The target is a bacterial ester cyclase.

Target sequence: MTIFSRLVLAAAVLTGASGATAQTMTEAQARAAIAPWYSLFNVTSRGDVKTIQEQVLTPDYESCAGYLPGECWGRDTSIKVVGNFTNTIPDMKFDIKEVLVAGDRVVVRGEVTGTPAGDLFGVPHSGKSFRMMAIDIQTIKDGKISRTFHMENWLSALGQLRAR

Starting binder: MEKTLIKTIEREVKGHPAKIDVYEAENEDGDNVYIADFFVLFDGDGWYEAEEPLELSEDDFESFIASGAEYSVLEELYDEIAENR

The two are predicted to dock like this:
């Protein structure tokens, strides 16, 4: 066949090569998408709790801390709860240790520290600090977080606050 | 302290049914608070109640549940009962 057949095969290779740069979310892109959420849990980066969450979360966002039906909460509850944490644990810090990307999911492993300014979850104020592991599975939709499955080791944290 | 049951939250801990009875009350300072009583069911024995309830402000209670921290309290209750059986 003619020169065109050879050029068409070369063009097909080039079109295949151009498609090869389209890829799933990179770790850098994932960190950029979730960074405003984690800024809420650091005293030096804490901005307006409501404004940041309305920007970073979808309107239909769910936060899920358990496995039973009805253990997920909407964005309005998240806004209130995060605000309460910023008041109760004013020096709270979320230190990201690991970010893993799987399709539209971002897994974040972090270390949470804080010194409650008063009683926390029935544990009397003592001036003690806690350190606990937290793991989040963030679902990203259109550049925003649409769902967080989260686990924080409150058993360990509350035990540390009670310890004498 | 006078208290009124406003809801019961069903949970599960280590394969056992668990629940939290939530009361509304007024503390000695005149503030409205929630009182949370914790229970774990052991088959054959019935419901075991935590020795002390938790007194929480409305905001602390909402954060407590939304964070999943109630599971830590229920797991400690389970462990205490299981250890003493």
């Amino acid at each position: 066949m003619t020169i065109f057949s050879r050029l068409v095969l070369a063009a097909a290779v080039l079109t295949g090569a151009s498609g090869a740069t389209a890829q799933t979310m990179t770790e850098a892109q994932a960190r950029a998408a979730i960074a405003p959420w984690y800024s809420l849990f650091n005293v030096t980066s804490r901005g307006d709790v409501k404004t940041i969450q309305e920007q970073v979360l979808t309107p239909d966002y769910e936060s899920c801390a358990g496995y039973l039906p009805g253990e997920c909460w909407g964005r309005d509850t998240s806004i209130k709860v995060v605000g309460n944490f910023t008041n109760t644990i004013p020096d709270m810090k979320f230190d990201i240790k690991e970010v893993l990307v799987a399709g539209d999911r971002v897994v974040v492993r972090g270390e949470v520290t804080g010194t409650p300014a008063g009683d926390l979850f029935g544990v009397p104020h003592s001036g003690k600090s806690f350190r606990m592991m937290a793991i989040d599975i963030q679902t990203i939709k259109d550049g925003k977080i649409s769902r967080t499955f989260h686990m924080e080791n409150w058993l360990s944290a509350l035990g540390q606050l009670r310890a004498r | 302290m006078e208290k009124t049951l406003i809801k019961t939250i069903e949970r599960e801990v280590k394969g056992h049914p668990a629940k939290i009875d939530v009361y509304e009350a007024e503390n000695e300072d005149g503030d409205n608070v929630y009182i949370a009583d914790f229970f774990v069911l052991f088959d054959g024995d019935g419901w075991y109640e935590a020795e002390e309830p938790l007194e929480l402000s409305e905001d602390d209670f909402e954060s407590f549940i939304a964070s999943g921290a109630e599971y830590s309290v229920l797991e400690e209750l389970y462990d205490e009962i299981a250890e003493n059986r």

All structures and outcomes described here come from computation, and none has been measured.

The first variant changes the starting binder with E58A and D59R, and is predicted to bind far worse. In the baseline, D59 lies against target N84 and makes a backbone hydrogen bond with it, while E58 only grazes target K80. The variant has no reliable placement on the target. Trading two acids for a net positive charge near a lysine may be unfavorable.

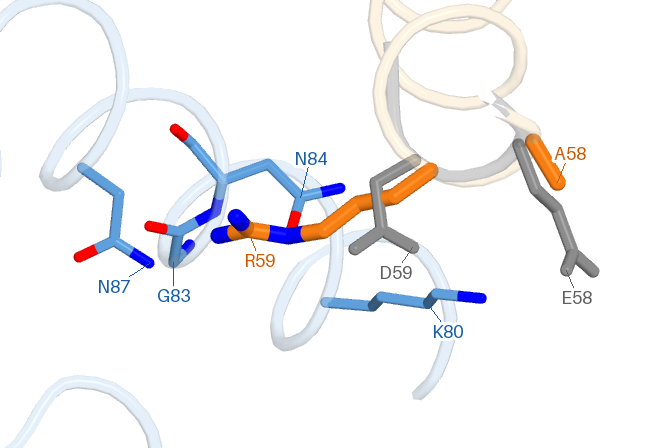
E58A and D59R overlaid on the baseline pose near target K80 and N84, with old side chains gray, new ones orange and target residues blue. Only one of the repeated predictions is pictured each time, with dashes for its possible hydrogen bonds; a bond that most other predictions lack is treated as absent in the text.

With F64Y and E76R, computed binding goes down sharply. Binder F64 rests on target F121, and E76 touches target L155 and forms a salt bridge with R162. No dependable complex emerges. Arginine would face a like charge and tyrosine adds a hydroxyl at a hydrophobic contact, so either could be responsible.

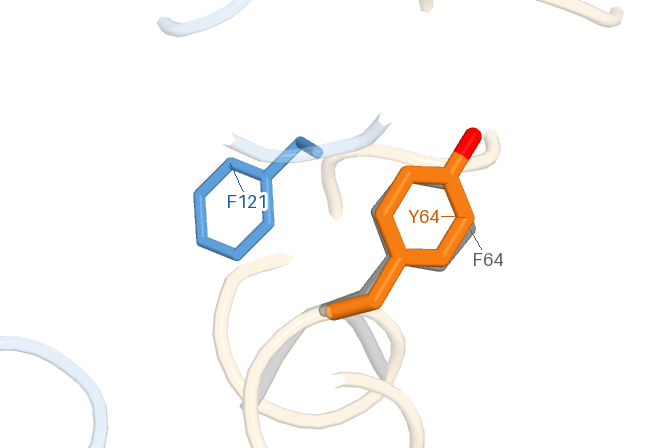
F64Y beside target F121.

E62Q with E70V is a much poorer predicted binder. The first change gives up a salt bridge to target K80, while the second removes a like charge near target E71. That relief should help, yet the binding mode becomes uncertain, and the old contacts cannot say which change is at fault.

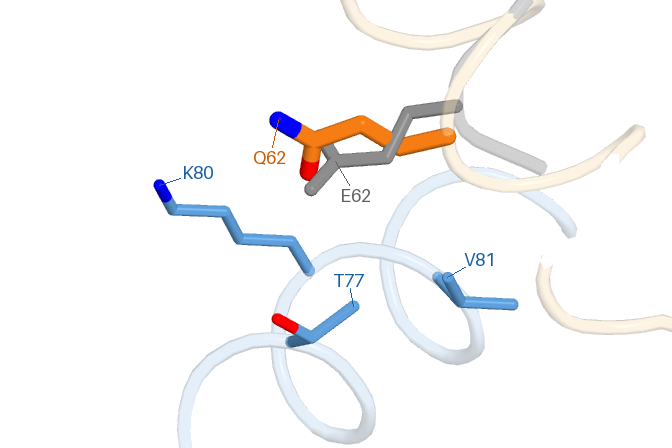
E62Q near target T77, K80 and V81.

Pairing E62N with F64Y is predicted to weaken binding greatly. Asparagine cannot keep the salt bridge to target K80, and the hydroxyl again arrives beside target F121. With no trustworthy pose and neither change tested alone, their effects remain entangled.

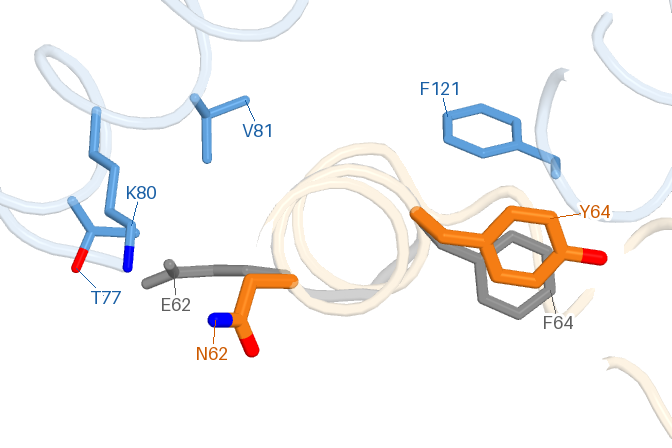
E62N and F64Y overlaid on the baseline pose near target K80 and F121.

L54F and S72N are predicted to diminish binding severely. Binder L54, on a strand, touches target G122. S72, in the second helix, sits against target L155 and hydrogen bonds to its backbone. Both replacements are larger, so crowding might explain why the variant finds no clear position.

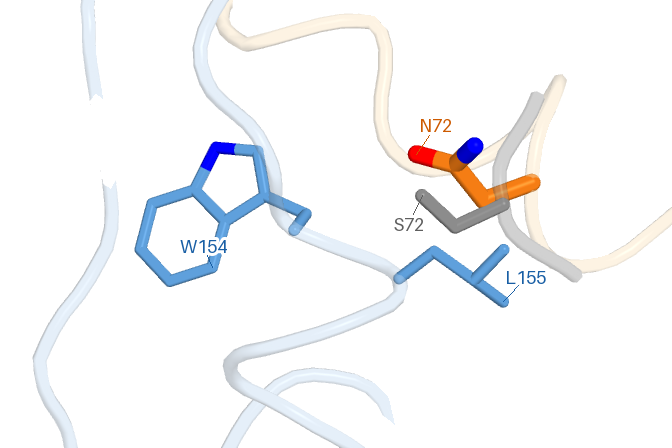
S72N beside target W154 and L155.

For L56S with E76Q, computed binding drops a long way. Serine removes most of the strand side chain that covers target F121, and glutamine lacks the charge that pairs with target R162. The complex is unresolved, plausibly because neither replacement offers much in return.

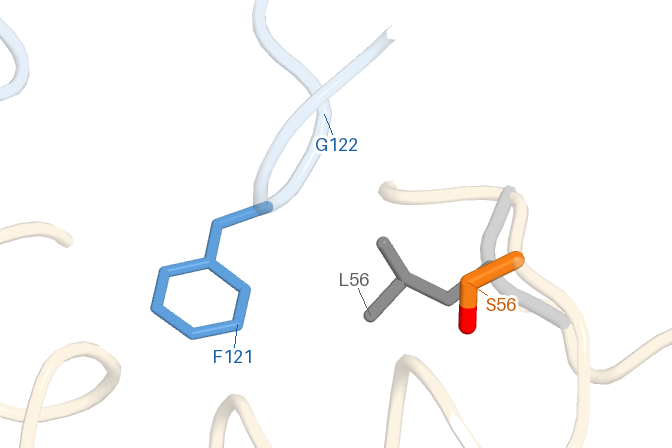
L56S overlaid on the baseline pose beside target F121 and G122.

The variant carrying R11M and I65E is predicted to bind much worse. Binder R11 forms a salt bridge with target E71, and I65 leans on target W73. Methionine cannot form that bridge, and glutamate brings charge to an aromatic surface. Either could account for the lack of a settled pose.

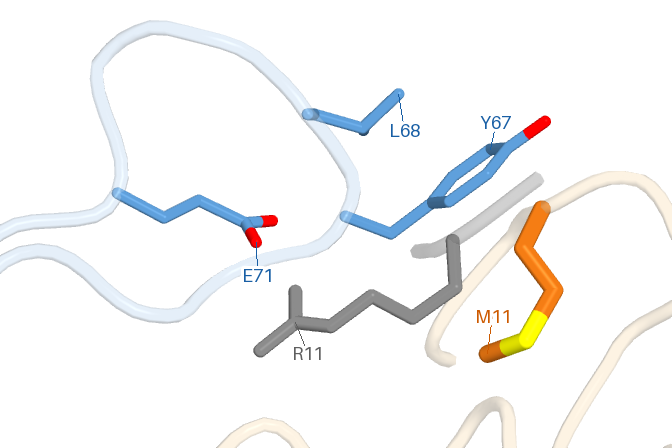
R11M near target Y67, L68 and E71.

Together, F64L and E76W are predicted to strengthen binding. Leucine keeps the contact with target F121. Tryptophan gives up the salt bridge but lies against target L155, L158 and R162, suggesting that broad nonpolar contact can replace the charge pair, though the changes share the credit. Elsewhere, binder D60 gains a hydrogen bond to the backbone of target G122, and binder S63 loses touch with F121. This variant becomes the baseline.

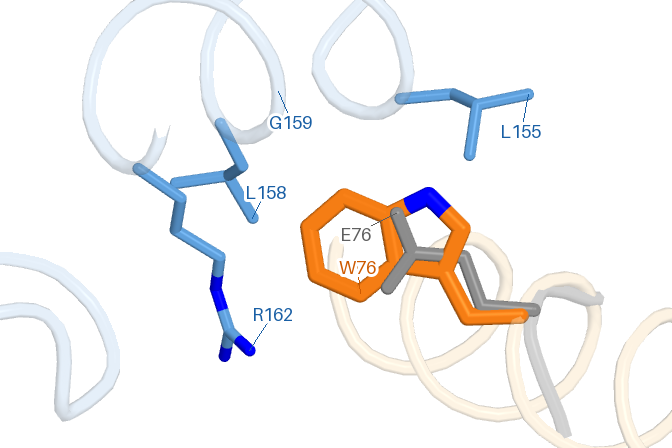
E76W among target L155, L158 and R162.

L54D with A69L makes a far poorer predicted binder. Binder L54 now only brushes target F121, while A69 nestles against target F121 and W154. No convincing arrangement is found. Leucine may be too big between those rings, or aspartate may be unwelcome beside a nonpolar loop.

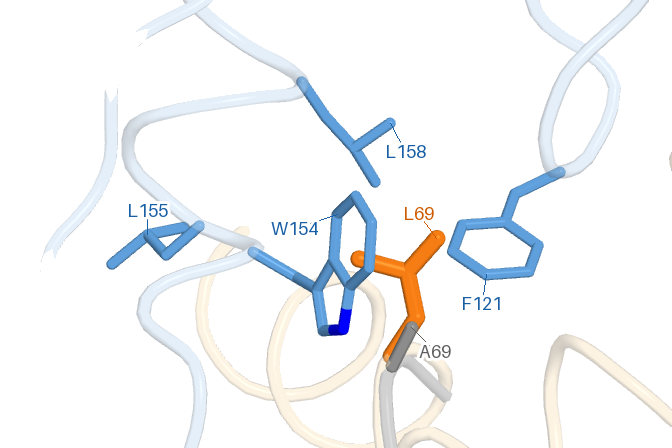
A69L overlaid on the baseline pose among target F121, W154, L155 and L158.

Computed binding goes up with A36L and S72A. Binder position 36, on a strand, makes no lasting target contact before or after. Alanine at 72 loses the hydrogen bond to target L155, keeps touching W154 and L155, and adds L158. A small nonpolar residue seems to suit this patch, although L36 could contribute through the fold.

Binder W76 also gains contact with target V123 and a backbone hydrogen bond with R162, and L54 regains G122. Binder R11, E62 and S67 lose close contact with target E71, K80 and F85, respectively. Both changes join the baseline.

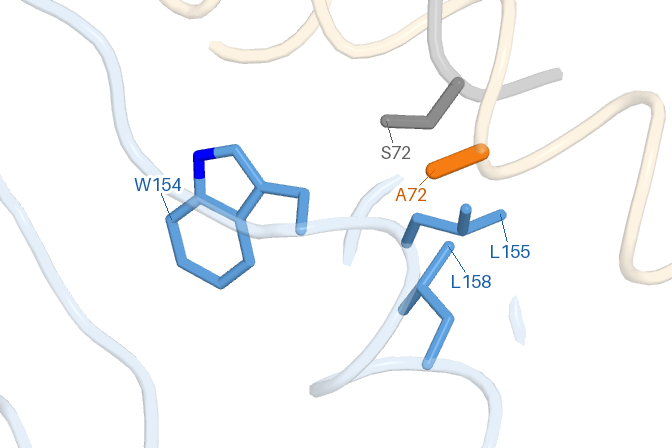
S72A against target W154, L155 and L158.

L64W plus A66Y is predicted to bind worse. Tryptophan still meets target F121. Where alanine touches target W73 and V81, tyrosine also reaches target S63, S78 and H150, hydrogen bonding to both serines. Binder E62 regains target K80, but W76 loses its hydrogen bond with R162. Despite the added contacts, the larger rings may disturb how the helices sit.

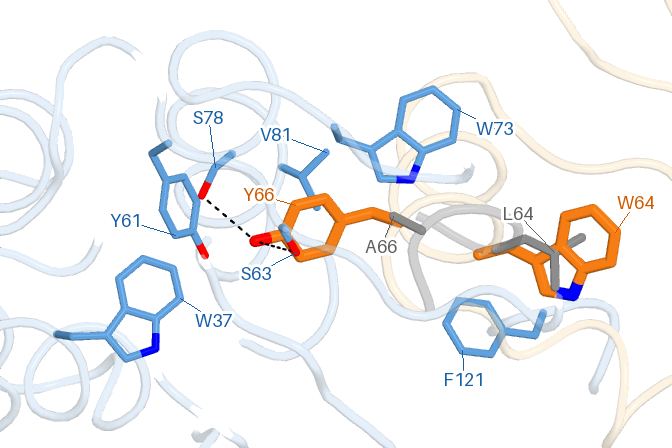
L64W and A66Y with target S63, W73, S78, V81 and F121.

Combining L64Y and Y71F is predicted to diminish binding drastically. In the baseline, binder L64 touches target F121 and binder Y71 touches target L155, but the variant cannot be placed with confidence. Tyrosine at 64 has now accompanied three large drops, which makes it suspect, although it always comes with another change.

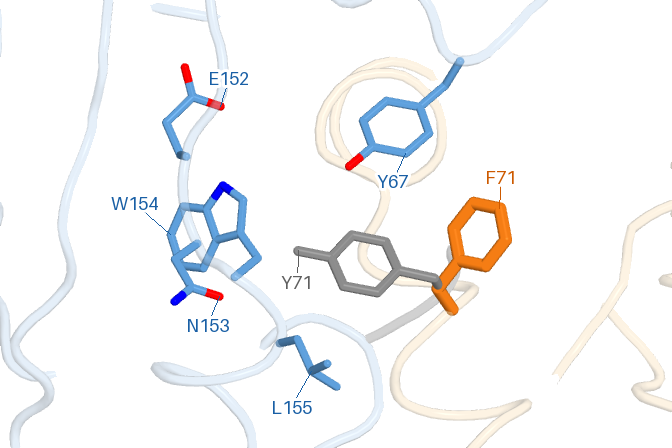
Y71F near target Y67, E152, W154 and L155.

With L54N and D59N, computed binding stays about level. Binder N54 keeps the contact with target G122 and adds a hydrogen bond to the backbone of F121, while N59 touches target N84 as aspartate does. Both positions appear to tolerate a neutral amide. The baseline is unchanged.

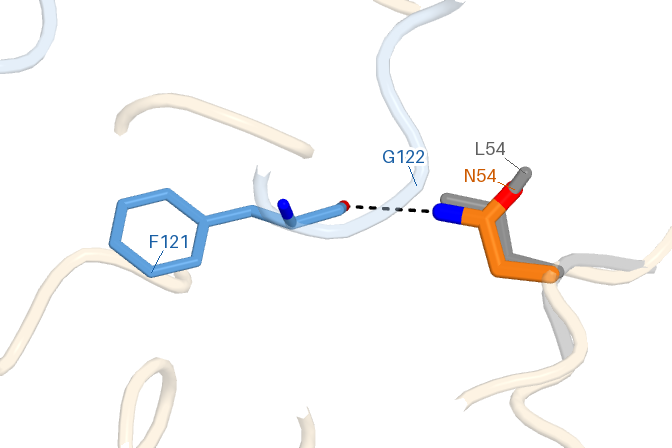
L54N beside target F121 and G122.

A66S and E75P are predicted to weaken binding. Serine keeps the contacts with target W73 and V81, and proline keeps the one with target L155. Binder E62 and Y71 gain target K80 and M151, respectively, while L54 loses G122 and W76 loses its hydrogen bond with R162. Proline may distort the second helix, or serine may suit its nonpolar neighbors less well.

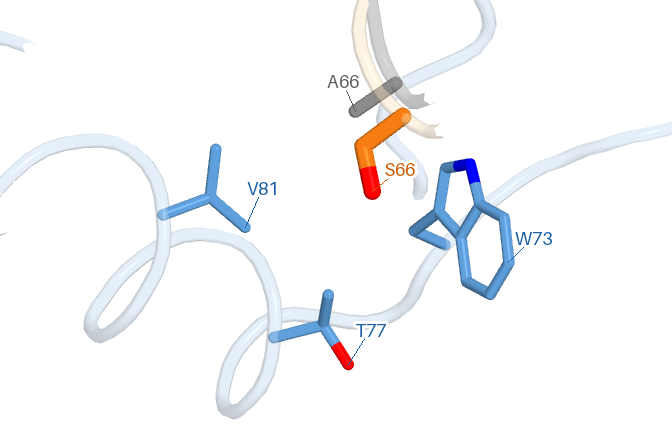
A66S near target W73, T77 and V81.

D60M with E62L is predicted to boost binding. Binder D60 hydrogen bonds to target N84 in this baseline, whereas methionine lies against target L120 and F121. Position 62 only skims target K80 and V81 with either side chain, so its charge appears dispensable here.

Binder L54 and S63 also gain contact with F121, while A66 loses V81 and W76 loses L158 and its hydrogen bond with R162. Fuller coverage of the hydrophobic loop is a likely reason for the gain, though neither change is isolated. Both are kept.

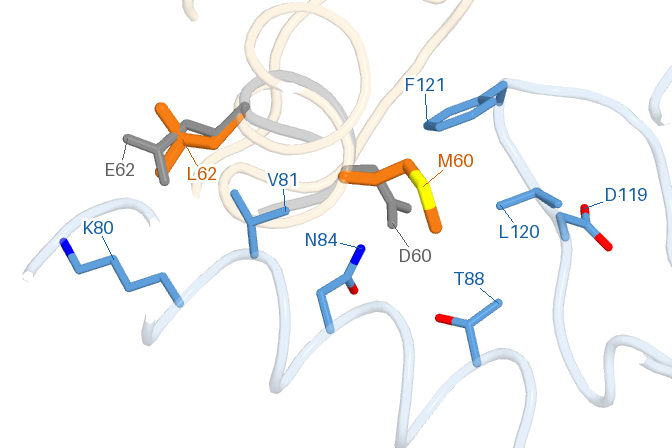
D60M and E62L with target K80, V81, N84, L120 and F121.

The best design carries A36L, D60M, E62L, F64L, S72A and E76W. It is predicted to bind far better than the start, with a confidently modelled interface.

Final binder: MEKTLIKTIEREVKGHPAKIDVYEAENEDGDNVYILDFFVLFDGDGWYEAEEPLELSEDMFLSLIASGAEYAVLEWLYDEIAENR

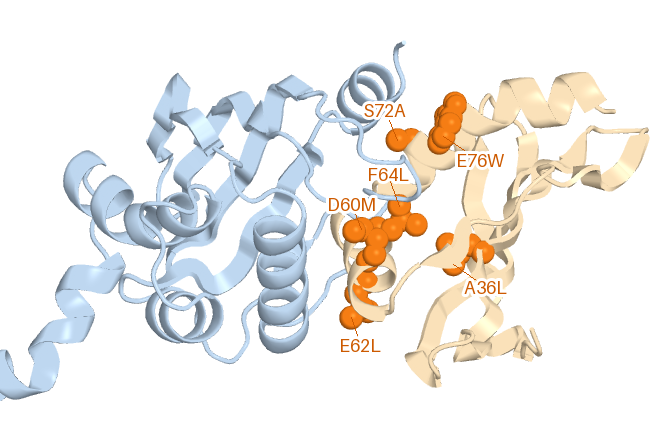
The final complex, with the target pale blue, the binder pale orange and side chains that differ from the start as orange spheres.

The predictions favor a largely nonpolar binder surface centered on target F121, surrounded by binder L54, L56, M60, S63, L64 and A69. Flexible aliphatic side chains suit positions 60 and 64, while 54 also accepts asparagine. Small residues are favored at 69 and 72 against target W154, and a broad tryptophan at 76 against target V123 and R162. Binder I65 and A66 cover target W73.

The favored designs also keep a few polar contacts: binder R11 pairs with target E71, binder S63 hydrogen bonds to target N84, and aspartate or asparagine at 59 sits beside N84. The starting salt bridges to target K80 and R162 are not required.

Since every change is paired with another, the cautions are tentative. The predictions disfavor variants with tyrosine or tryptophan at 64, residues larger than alanine at 66, 69 or 72, arginine at 59 or 76, acids at 54 or 65, or proline at 75. They also disfavor variants that give up R11 or L56. Across these variants, a close nonpolar fit appears to matter more than extra hydrogen bonds.